The binder covers a largely helical face of a serine/threonine-protein phosphatase from Advenella, together with several adjoining loops. Arginines and acidic side chains share this surface with a few exposed aromatic rings. The binder is a nanobody of 114 residues, numbered sequentially along its chain, as is the target, with no antibody numbering scheme applied.

The target sequence, possibly a single domain of the protein, is: MAYVHTFDLNRVGRDFVVGDIHGHYTKLMHALDNVAFDAGQDRLFSVGDLVDRGTENEPVVNLIGTGWFFPVCGNHDDYAIRYHRIGRMDEDNYRRNGGSWFIETSTDKREKLVAQLERLPMAIEVATINGRIGIVHADVPCRHWNNLERYLTSKSGRQRVMWSRDRFERQDTTRVDGVDHVIVGHNCHPDIITLGNVHHIDTGGWLPDEHKGHFTLLEISKPGLL

The starting nanobody is: DVQLQESGGGLVQAGGSLRLSCAASGSIGDFETMGWWRQAPGKEREFVARIFVFFPDELADSVKGRFTISIDSAENTLALQMNRLKPEDTAVYYCFAANDFLYWGQGTQVTVSS

Predicted structure:
């Protein structure tokens, strides 16, 4: 079992990475239509946070295993897993963070959804024309990307990959060695924020319309990332 | 929109104590984490302490055993109790809170004289 899933160069189509989705299936489909996404040749990677806040959570989760959609596990996906598997979770906090849809779903349906979410890797690595691209939800907890699989064997390492805000809080520009770029979500901002070789692409596509956020759909298979 | 306001800073002699407070304009229960960072003149911002909803509280090694972080839900405030203060603790202390967004207070000056 590997925590880091590796993808070879896509020789037939394009590769994209999308920011946090939060149950916005219809808006995601529109974003894919805008680039004429071809599920037969193109691949869509995701920084995680498939669920919570939005109203179309199950349709987004059901994209897992389609063969063209490859997300990592985000902290909101981890919320659902922890709520169902552990049961010792602050329910009021989870509701306030957009989890009511999951809490109010039947136990049978929660089991099916969590079984899908538990298939999500902690990290993805993609070979591209722009070099090796790493994808995690929040941050890389080690200096060198090649050490990441080892760090992820610990609960602390997995927690940091999904939940850490330290880089963003510090505005830490230290590079992650051993990888050309890392793409993350987790911290919502209207612009893409780059710190070292770490690119934060949660540009608020999941926000209510009055906030005017958008999905960043970053094409990583073309020259000149960003 | 969430606003954070620090209070309790000031001048204290080495070995003394201060208690910082951070008032939030919204419900403190809306956040996954709250905490304190500090910045001394000419240095980068440094983590001090934080409370997580789902994980054990975390303190920087430099303050463990001397500082205590807590939430007063009734007063909707975050607190940092700072004991046995050292000149090295001199900094502007910033309250932060986070969910999908990061929120920072304006900062409060703590000065520890030798």
């Amino acid at each position: 079992m590997a925590y880091v899933h590796t993808f070879d160069l896509n020789r037939v189509g394009r590769d994209f990475v999308v920011g946090d989705i939060h149950g916005h299936y219809t808006k995601l489909m529109h974003a894919l239509d805008n680039v004429a996404f071809d599920a037969g040749q193109d691949r869509l990677f995701s920084v995680g946070d498939l669920v919570d806040r939005g109203t179309e959570n199950e349709p987004v989760v059901n994209l897992i295993g389609t063969g063209w959609f490859f997300p990592v596990c985000g902290n909101h996906d981890d919320y659902a897993i922890r709520y169902h598997r552990i049961g010792r979770m602050d329910e009021d906090n989870y509701r306030r963070n957009g989890g009511s849809w999951f809490i109010e779903t039947s136990t049978d349906k929660r089991e099916k959804l969590v079984a899908q979410l538990e298939r999500l890797p902690m990290a993805i690595e993609v070979a591209t024309i722009n070099g090796r691209i790493g994808i995690v939800h929040a941050d890389v907890p080690c200096r060198h990307w090649n050490n990441l699989e080892r760090y992820l064997t610990s609960k602390s390492g997995r927690q940091r990959v999904m939940w850490s805000r330290d880089r963003f809080e510090r505005q830490d520009t230290t590079r992650v060695d051993g990888v050309d770029h890392v793409i993350v979500g987790h911290n919502c901002h209207p612009d893409i924020i780059t710190l070292g070789n770490v690119h934060h692409i949660d540009t608020g596509g999941w926000l209510p319309d009055e906030h005017k956020g958008h999905f960043t759909l970053l094409e990583i298979s073309k020259p000149g990332l960003l | 929109d969430v606003q954070l306001q620090e209070s309790g800073g000031g001048l204290v002699q080495a070995g003394g104590s201060l208690r910082l407070s951070c008032a939030a304009s919204g419900s403190i229960g809306d956040f996954e984490t709250m905490g304190w960072w500090r910045q001394a003149p000419g240095k980068e911002r440094e983590f001090v302490a934080r409370i997580f909803v789902f994980f054990p509280d975390e303190l920087a090694d430099s303050v463990k055993g001397r500082f205590t972080i807590s939430i007063d839900s009734a007063e909707n405030t975050l607190a940092l109790q700072m004991n046995r203060l050292k000149p090295e603790d001199t900094a502007v202390y910033y309250c932060f809170a986070a969910n999908d967004f990061l929120y920072w207070g304006q900062g409060t000056q703590v000065t520890v004289s030798s």

All structures and effects described here come from computation, and none has been measured by experiment. At the outset, the nanobody's CDR1 lies along target Asn93 and Arg96 and reaches to Arg165, while CDR2 gathers around target Trp163. CDR3 extends toward target Cys188 and Trp206, and framework and CDR residues together surround target Glu169. Each design is made from the best one so far, the incumbent, and is compared with it.

Under F52T, in CDR2, the predicted affinity of the binder moves upward. Neither the phenylalanine nor the threonine holds a steady contact with the target in this comparison, and the differences appear at other positions. Binder Glu32 gains a hydrogen bond to target His76, while binder Val53 loses its contact with target Asn93. The smaller side chain may let the neighboring loops settle differently, although this is only an inference. The design becomes the incumbent.

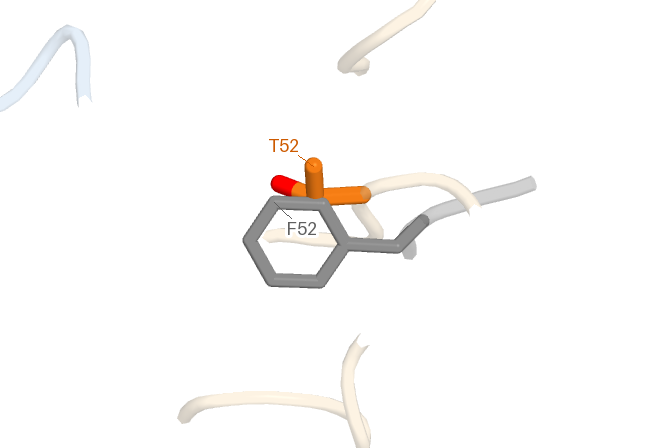
The F52T site has no target residue near enough to be drawn; in the close-ups, the old side chain is gray, the new one orange and target residues blue. Throughout, dashed lines are the polar contacts of just the one model drawn; a bond that most other predictions lack is treated as absent in the text.

Predicted binding strength for the G29Y variant, altered in CDR1, seems far lower than for the incumbent. Binder Gly29 forms a backbone hydrogen bond with target Asn93, whereas with tyrosine the complex has no reliably predicted arrangement. A glycine whose backbone touches the target may leave little room for a bulky, rigid ring. Gly29 is retained.

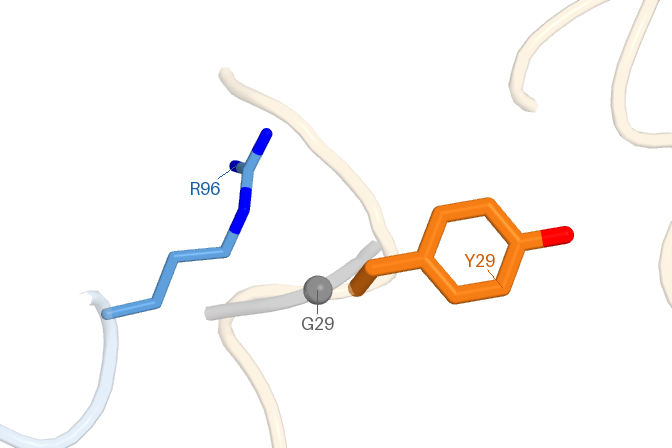
G29Y is shown with target Arg96.

In this model, F55N in CDR2 appears to leave the binder much worse at binding the target. Binder Phe55 rests against target Gln159 and Trp163, and the asparagine variant cannot be placed with confidence. A small polar amide offers little of the broad nonpolar surface that a phenyl ring presents to a tryptophan, which probably accounts for the loss. The substitution is dropped.

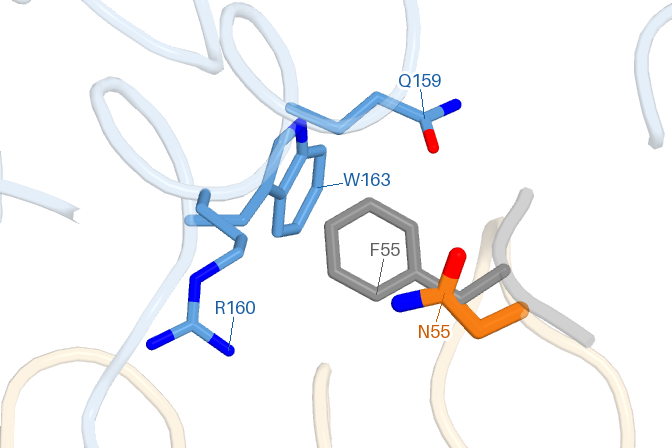
F55N is shown with target Gln159, Arg160 and Trp163.

With M34T in CDR1 and D57P in CDR2 in place, the binder is predicted to outperform the incumbent. Neither position touches the target steadily, before or after. Elsewhere, binder Asp30 comes to lie against target Arg96 and forms a backbone hydrogen bond with target Asn97, and binder Glu32 gains a salt bridge to target Arg53. Proline restricts the backbone and threonine is more compact than methionine, so either could alter how the loops are presented. Their contributions cannot be separated, and both pass into the new incumbent.

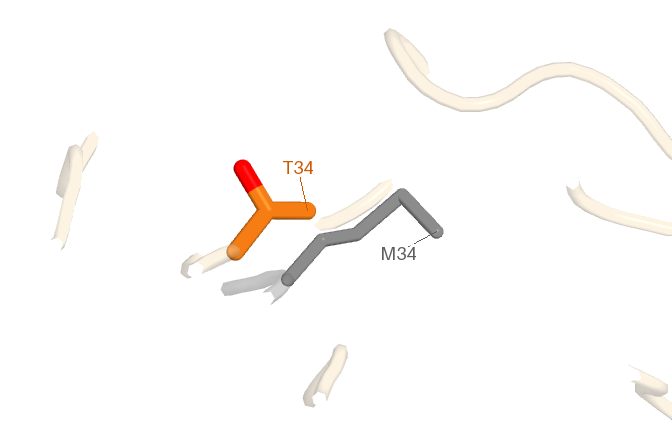
The M34T site is shown, with no target residue close enough to appear.

Under E32S, in CDR1, the computed affinity moves sharply downward. Binder Glu32 forms salt bridges with target Arg53 and Arg165, hydrogen bonds with Asn75 and His76, and close contacts with Tyr79 and Trp163. Serine preserves only the contact with Trp163. The likely cost is the removal of a negative charge from a site bordered by arginines, for which a short neutral hydroxyl is a poor replacement. The incumbent stands.

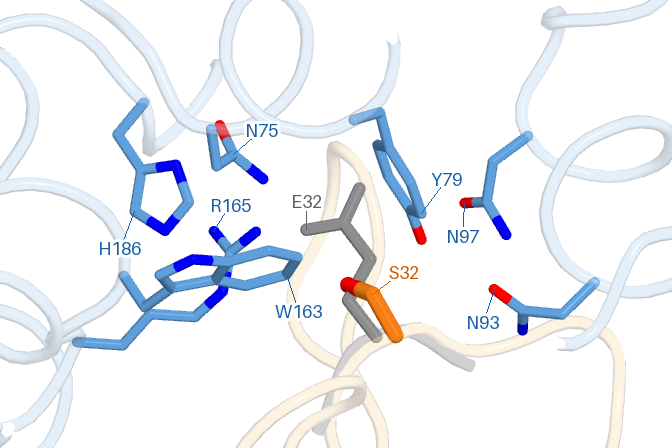
E32S is shown among target Asn75, Tyr79, Asn93, Asn97, Trp163, Arg165 and His186.

Modelled binding strength for the variant carrying G29Q in CDR1 and F101L in CDR3 seems lower than for the incumbent. Binder Gln29 keeps the backbone hydrogen bond to target Asn93, so this position can accept a flexible side chain without losing the pose. Binder Leu101 lies against target Cys188, as the phenylalanine does, and binder Asp100 gains a hydrogen bond to target His22. These contacts do not explain the decline, and this design alone cannot assign it to either substitution. Neither is kept.

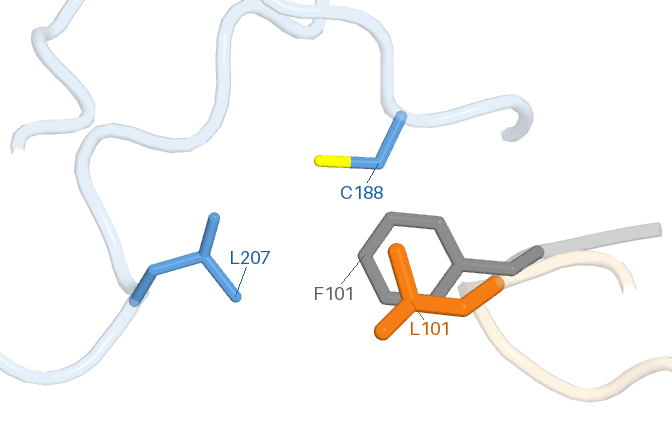
F101L is shown with target Cys188 and Leu207.

In this model, E32Y in CDR1 together with D100G in CDR3 appears to leave the binder far worse at binding the target. No dependable pose emerges. In the incumbent, binder Glu32 pairs with target Arg53 and Arg165, while binder Asp100 pairs with Arg53, touches Trp206 and makes a main-chain hydrogen bond with Cys188. The design removes both carboxylates, puts a large ring into a polar site and may loosen CDR3. The serine result suggests that the change at position 32 could be damaging enough by itself, but the share of each is unknown. Both are discarded.

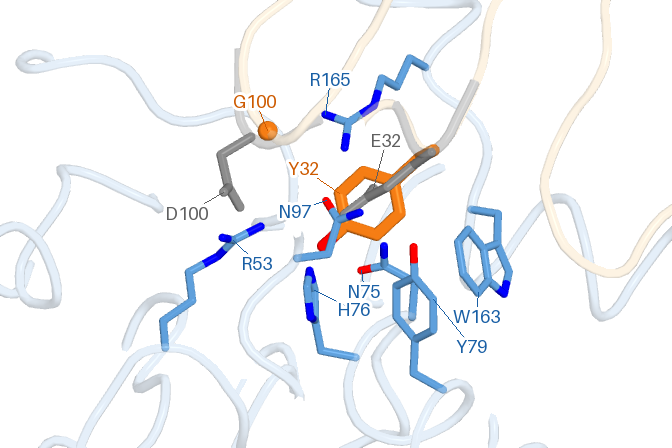
E32Y and D100G are laid onto the earlier design's pose, with target Arg53, Asn75, His76, Tyr79, Asn97, Trp163 and Arg165.

With V53I in CDR2 and F101H in CDR3 in place, the binder is expected to underperform the incumbent. Binder Val53 sits against target Tyr79 and Trp163, and isoleucine keeps these contacts while also reaching Asn93. Binder His101 only grazes target Cys188 and Leu207, where phenylalanine is seated against Cys188. A smaller, more polar ring is a plausible source of weakness on this nonpolar patch, though the isoleucine cannot be ruled out. The incumbent is unchanged.

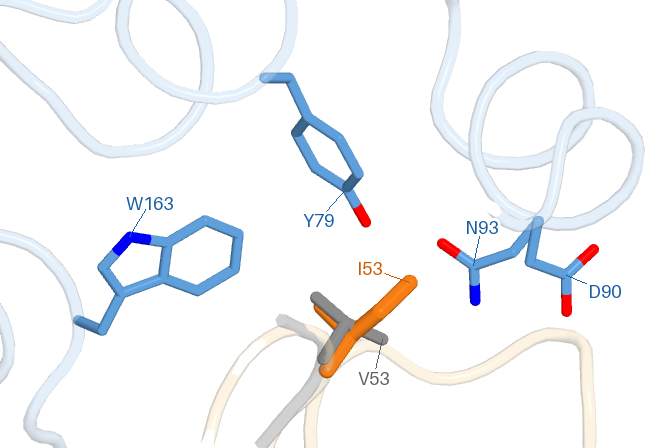
V53I is shown with target Tyr79, Asp90, Asn93 and Trp163.

Under F101L alone, the predicted affinity moves downward. This CDR3 residue meets target Cys188 as either phenylalanine or leucine, so the partner stays the same. The difference may lie in the fit, since a branched aliphatic side chain offers less flat surface than a phenyl ring. The result also shows that the earlier decline with G29Q and F101L need not have come from the glutamine. Phe101 stays.

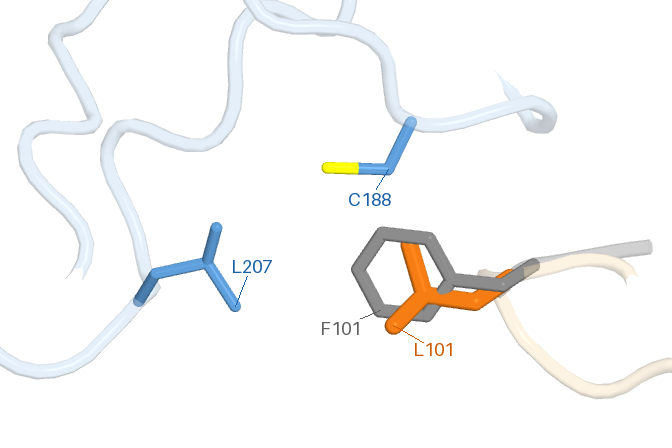
The single substitution F101L is shown beside target Cys188 and Leu207.

Computed binding strength for the E32K variant seems far lower than for the incumbent. The salt bridges and hydrogen bonds of binder Glu32 give way to a complex with no trustworthy pose. Lysine would bring a positive charge toward target Arg53 and Arg165, presumably turning attraction into repulsion. The charge reversal in CDR1 is not carried forward.

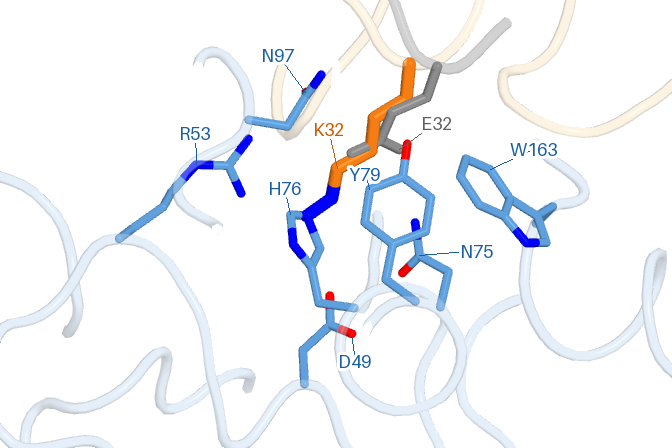
E32K is shown among target Asp49, Arg53, Asn75, His76, Tyr79, Asn97 and Trp163.

In this model, F55D appears to leave the binder much worse at binding the target. In the incumbent, binder Phe55 of CDR2 lies against target Arg82, Gln159 and Trp163, but with aspartate the binding geometry becomes uncertain. The nearby arginine does not rescue an acid here. Together with the asparagine result, this suggests that the site calls for nonpolar bulk that a short polar side chain cannot supply. Phe55 is retained.

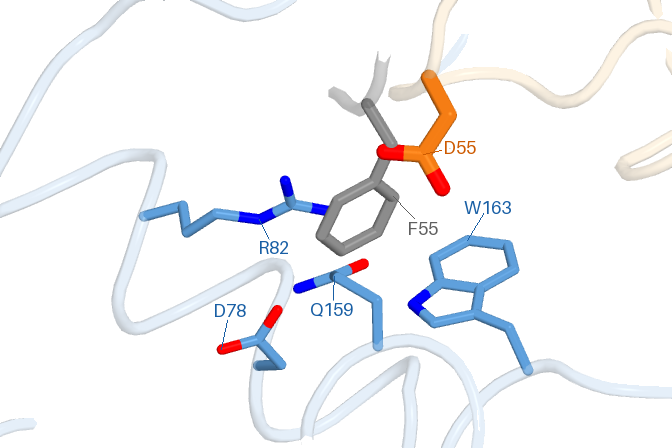
F55D is shown with target Asp78, Arg82, Gln159 and Trp163.

With F96Y and A98E in place, both in CDR3, the binder is predicted to fall far short of the incumbent. Binder Phe96 rests against target Glu169, which tyrosine scarcely reaches. Binder Ala98 touches target Arg165, and glutamate adds a salt bridge there but also presses against the like-charged target Glu169. Further away, binder Glu32 loses its salt bridge to target Arg53, and both the Asp100 main-chain bond and the Phe101 contact with target Cys188 disappear. The new ion pair seems to come at the price of a displaced CDR3, though neither substitution can be blamed individually. Both are dropped.

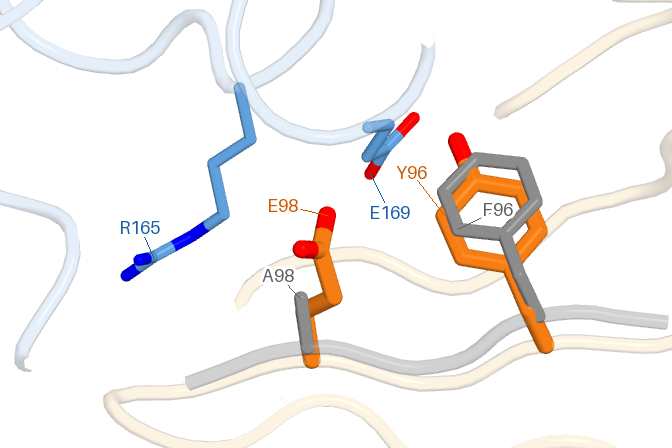
A98E and F96Y are shown with target Arg165 and Glu169.

Under E32D, in CDR1, the modelled affinity moves upward. Aspartate keeps the salt bridge to target Arg165 and the contact with Trp163, but gives up the glutamate's links to Arg53, Asn75, His76 and Tyr79. The rest of the loop adjusts: binder Ser27 now leans on target Arg96 and binder Gly29 bonds through its backbone to target Asn97, while binder Asp30 loses its corresponding contacts. Binder Asp100 also comes near the like-charged target Asp202.

The contacts alone do not account for the gain. Serine, tyrosine and lysine all lack the negative charge, so one reading is that pairing with Arg165 matters most and that the shorter acid achieves it with a better fit. This design becomes the incumbent.

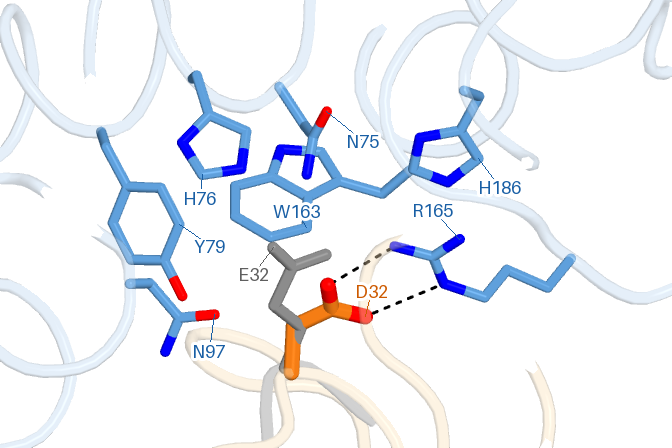
E32D is shown among target Asn75, His76, Tyr79, Asn97, Trp163, Arg165 and His186.

Predicted binding strength for the variant with G29D in CDR1 and N99L in CDR3 seems far lower than for the incumbent. Binder Gly29 makes backbone hydrogen bonds to target Asn93 and Asn97, and binder Asn99 makes one to target Arg165. The variant yields no credible placement on the target. Backbone bonds can in principle survive a change of side chain, so crowding or an altered loop shape may be responsible, at either position or both. Neither substitution is kept.

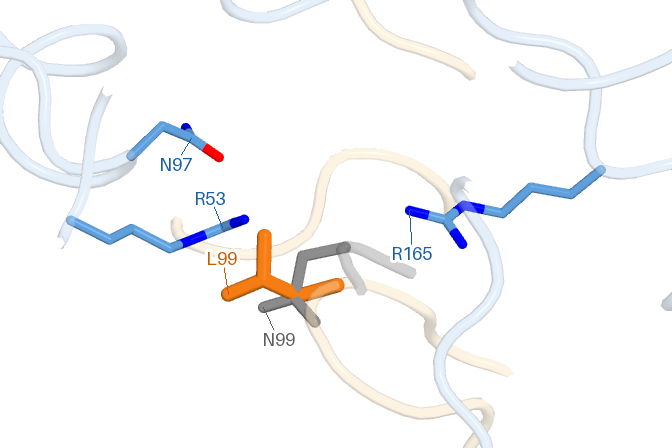
N99L is shown with target Arg53, Asn97 and Arg165.

In this model, D100S in CDR3 appears to leave the binder no better or worse at binding the target. Binder Asp100 forms a salt bridge with target Arg53 but also sits near the acidic Asp20, Asp49 and Asp202. Serine sheds both the attraction and the repulsion, while keeping the main-chain bond to target Cys188 and the contact with Trp206. Binder Arg50 also moves out of range of the like-charged target Arg160. The electrostatic gains and losses plausibly cancel, and the incumbent keeps its place.

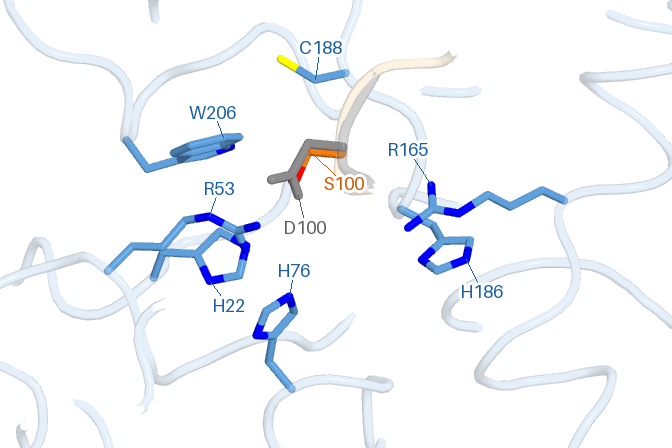
D100S is shown among target His22, Arg53, His76, Arg165, His186, Cys188 and Trp206.

With F101S in place in CDR3, the binder is expected to underperform the incumbent by a wide margin. Binder Phe101 covers target Cys188 and Leu207, whereas serine merely brushes Cys188. In CDR1, binder Ser27 loses its contact with target Arg96 and binder Gly29 its bond to target Asn97, which hints at a shift of the whole nanobody. Leucine, histidine and serine all appear in less favored designs, consistent with a patch that prefers a large nonpolar ring. The substitution is rejected.

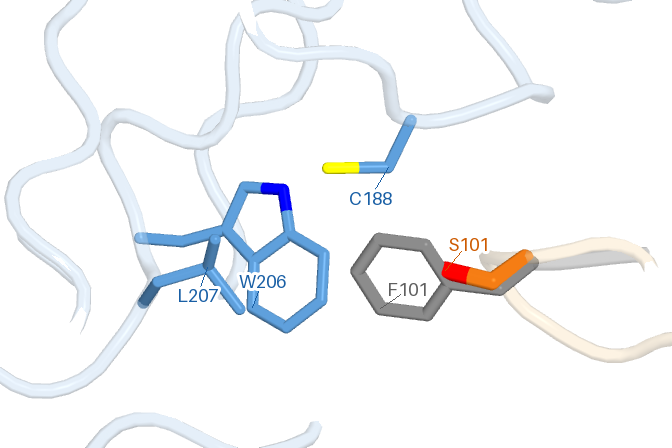
F101S is shown with target Cys188, Trp206 and Leu207.

The best design overall carries E32D, M34T, F52T and D57P. It is predicted to bind far better than the starting nanobody, with a confidently modelled interface in which binder Thr52 now touches target Trp163.

Its sequence is: DVQLQESGGGLVQAGGSLRLSCAASGSIGDFDTTGWWRQAPGKEREFVARITVFFPPELADSVKGRFTISIDSAENTLALQMNRLKPEDTAVYYCFAANDFLYWGQGTQVTVSS

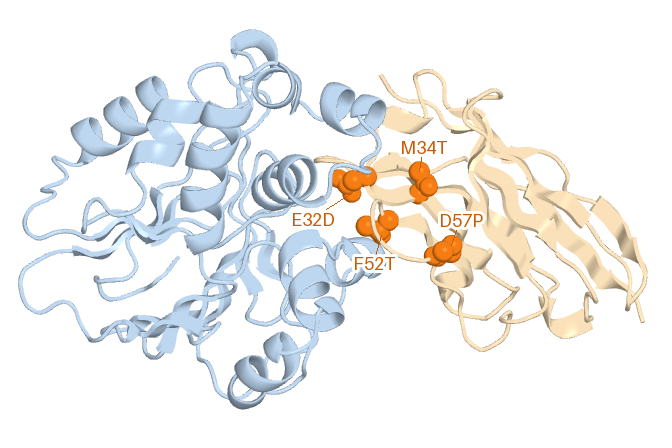
The whole final complex is shown with the target in pale blue, the binder in pale orange and the side chains that differ from the start as orange spheres.

For this target, the predictions favor an acid at binder position 32 to meet target Arg165, with aspartate preferred to glutamate. They favor phenylalanine at binder position 55, against target Trp163, and at position 101, against target Cys188 and Leu207. Glycine remains the best-supported choice at position 29, where the backbone meets target Asn93 and Asn97. Position 100 accepts aspartate or serine, both of which keep the main-chain bond to target Cys188. Threonine is favored at position 52, as is the pairing of Thr34 with Pro57, probably through effects on loop shape.

The modelled interface also rests on binder Phe54, against target Tyr79, Arg82, Met89 and Trp163, and on binder Trp37, Arg50, Phe96 and Leu102 around target Glu169, though none of these is tested alone. The predictions disfavor a neutral or positive residue at binder position 32, small polar residues at 55 or 101, and a bulky ring at 29. They also suggest caution with an added acid at position 98, where a salt bridge to target Arg165 brings the charge close to target Glu169.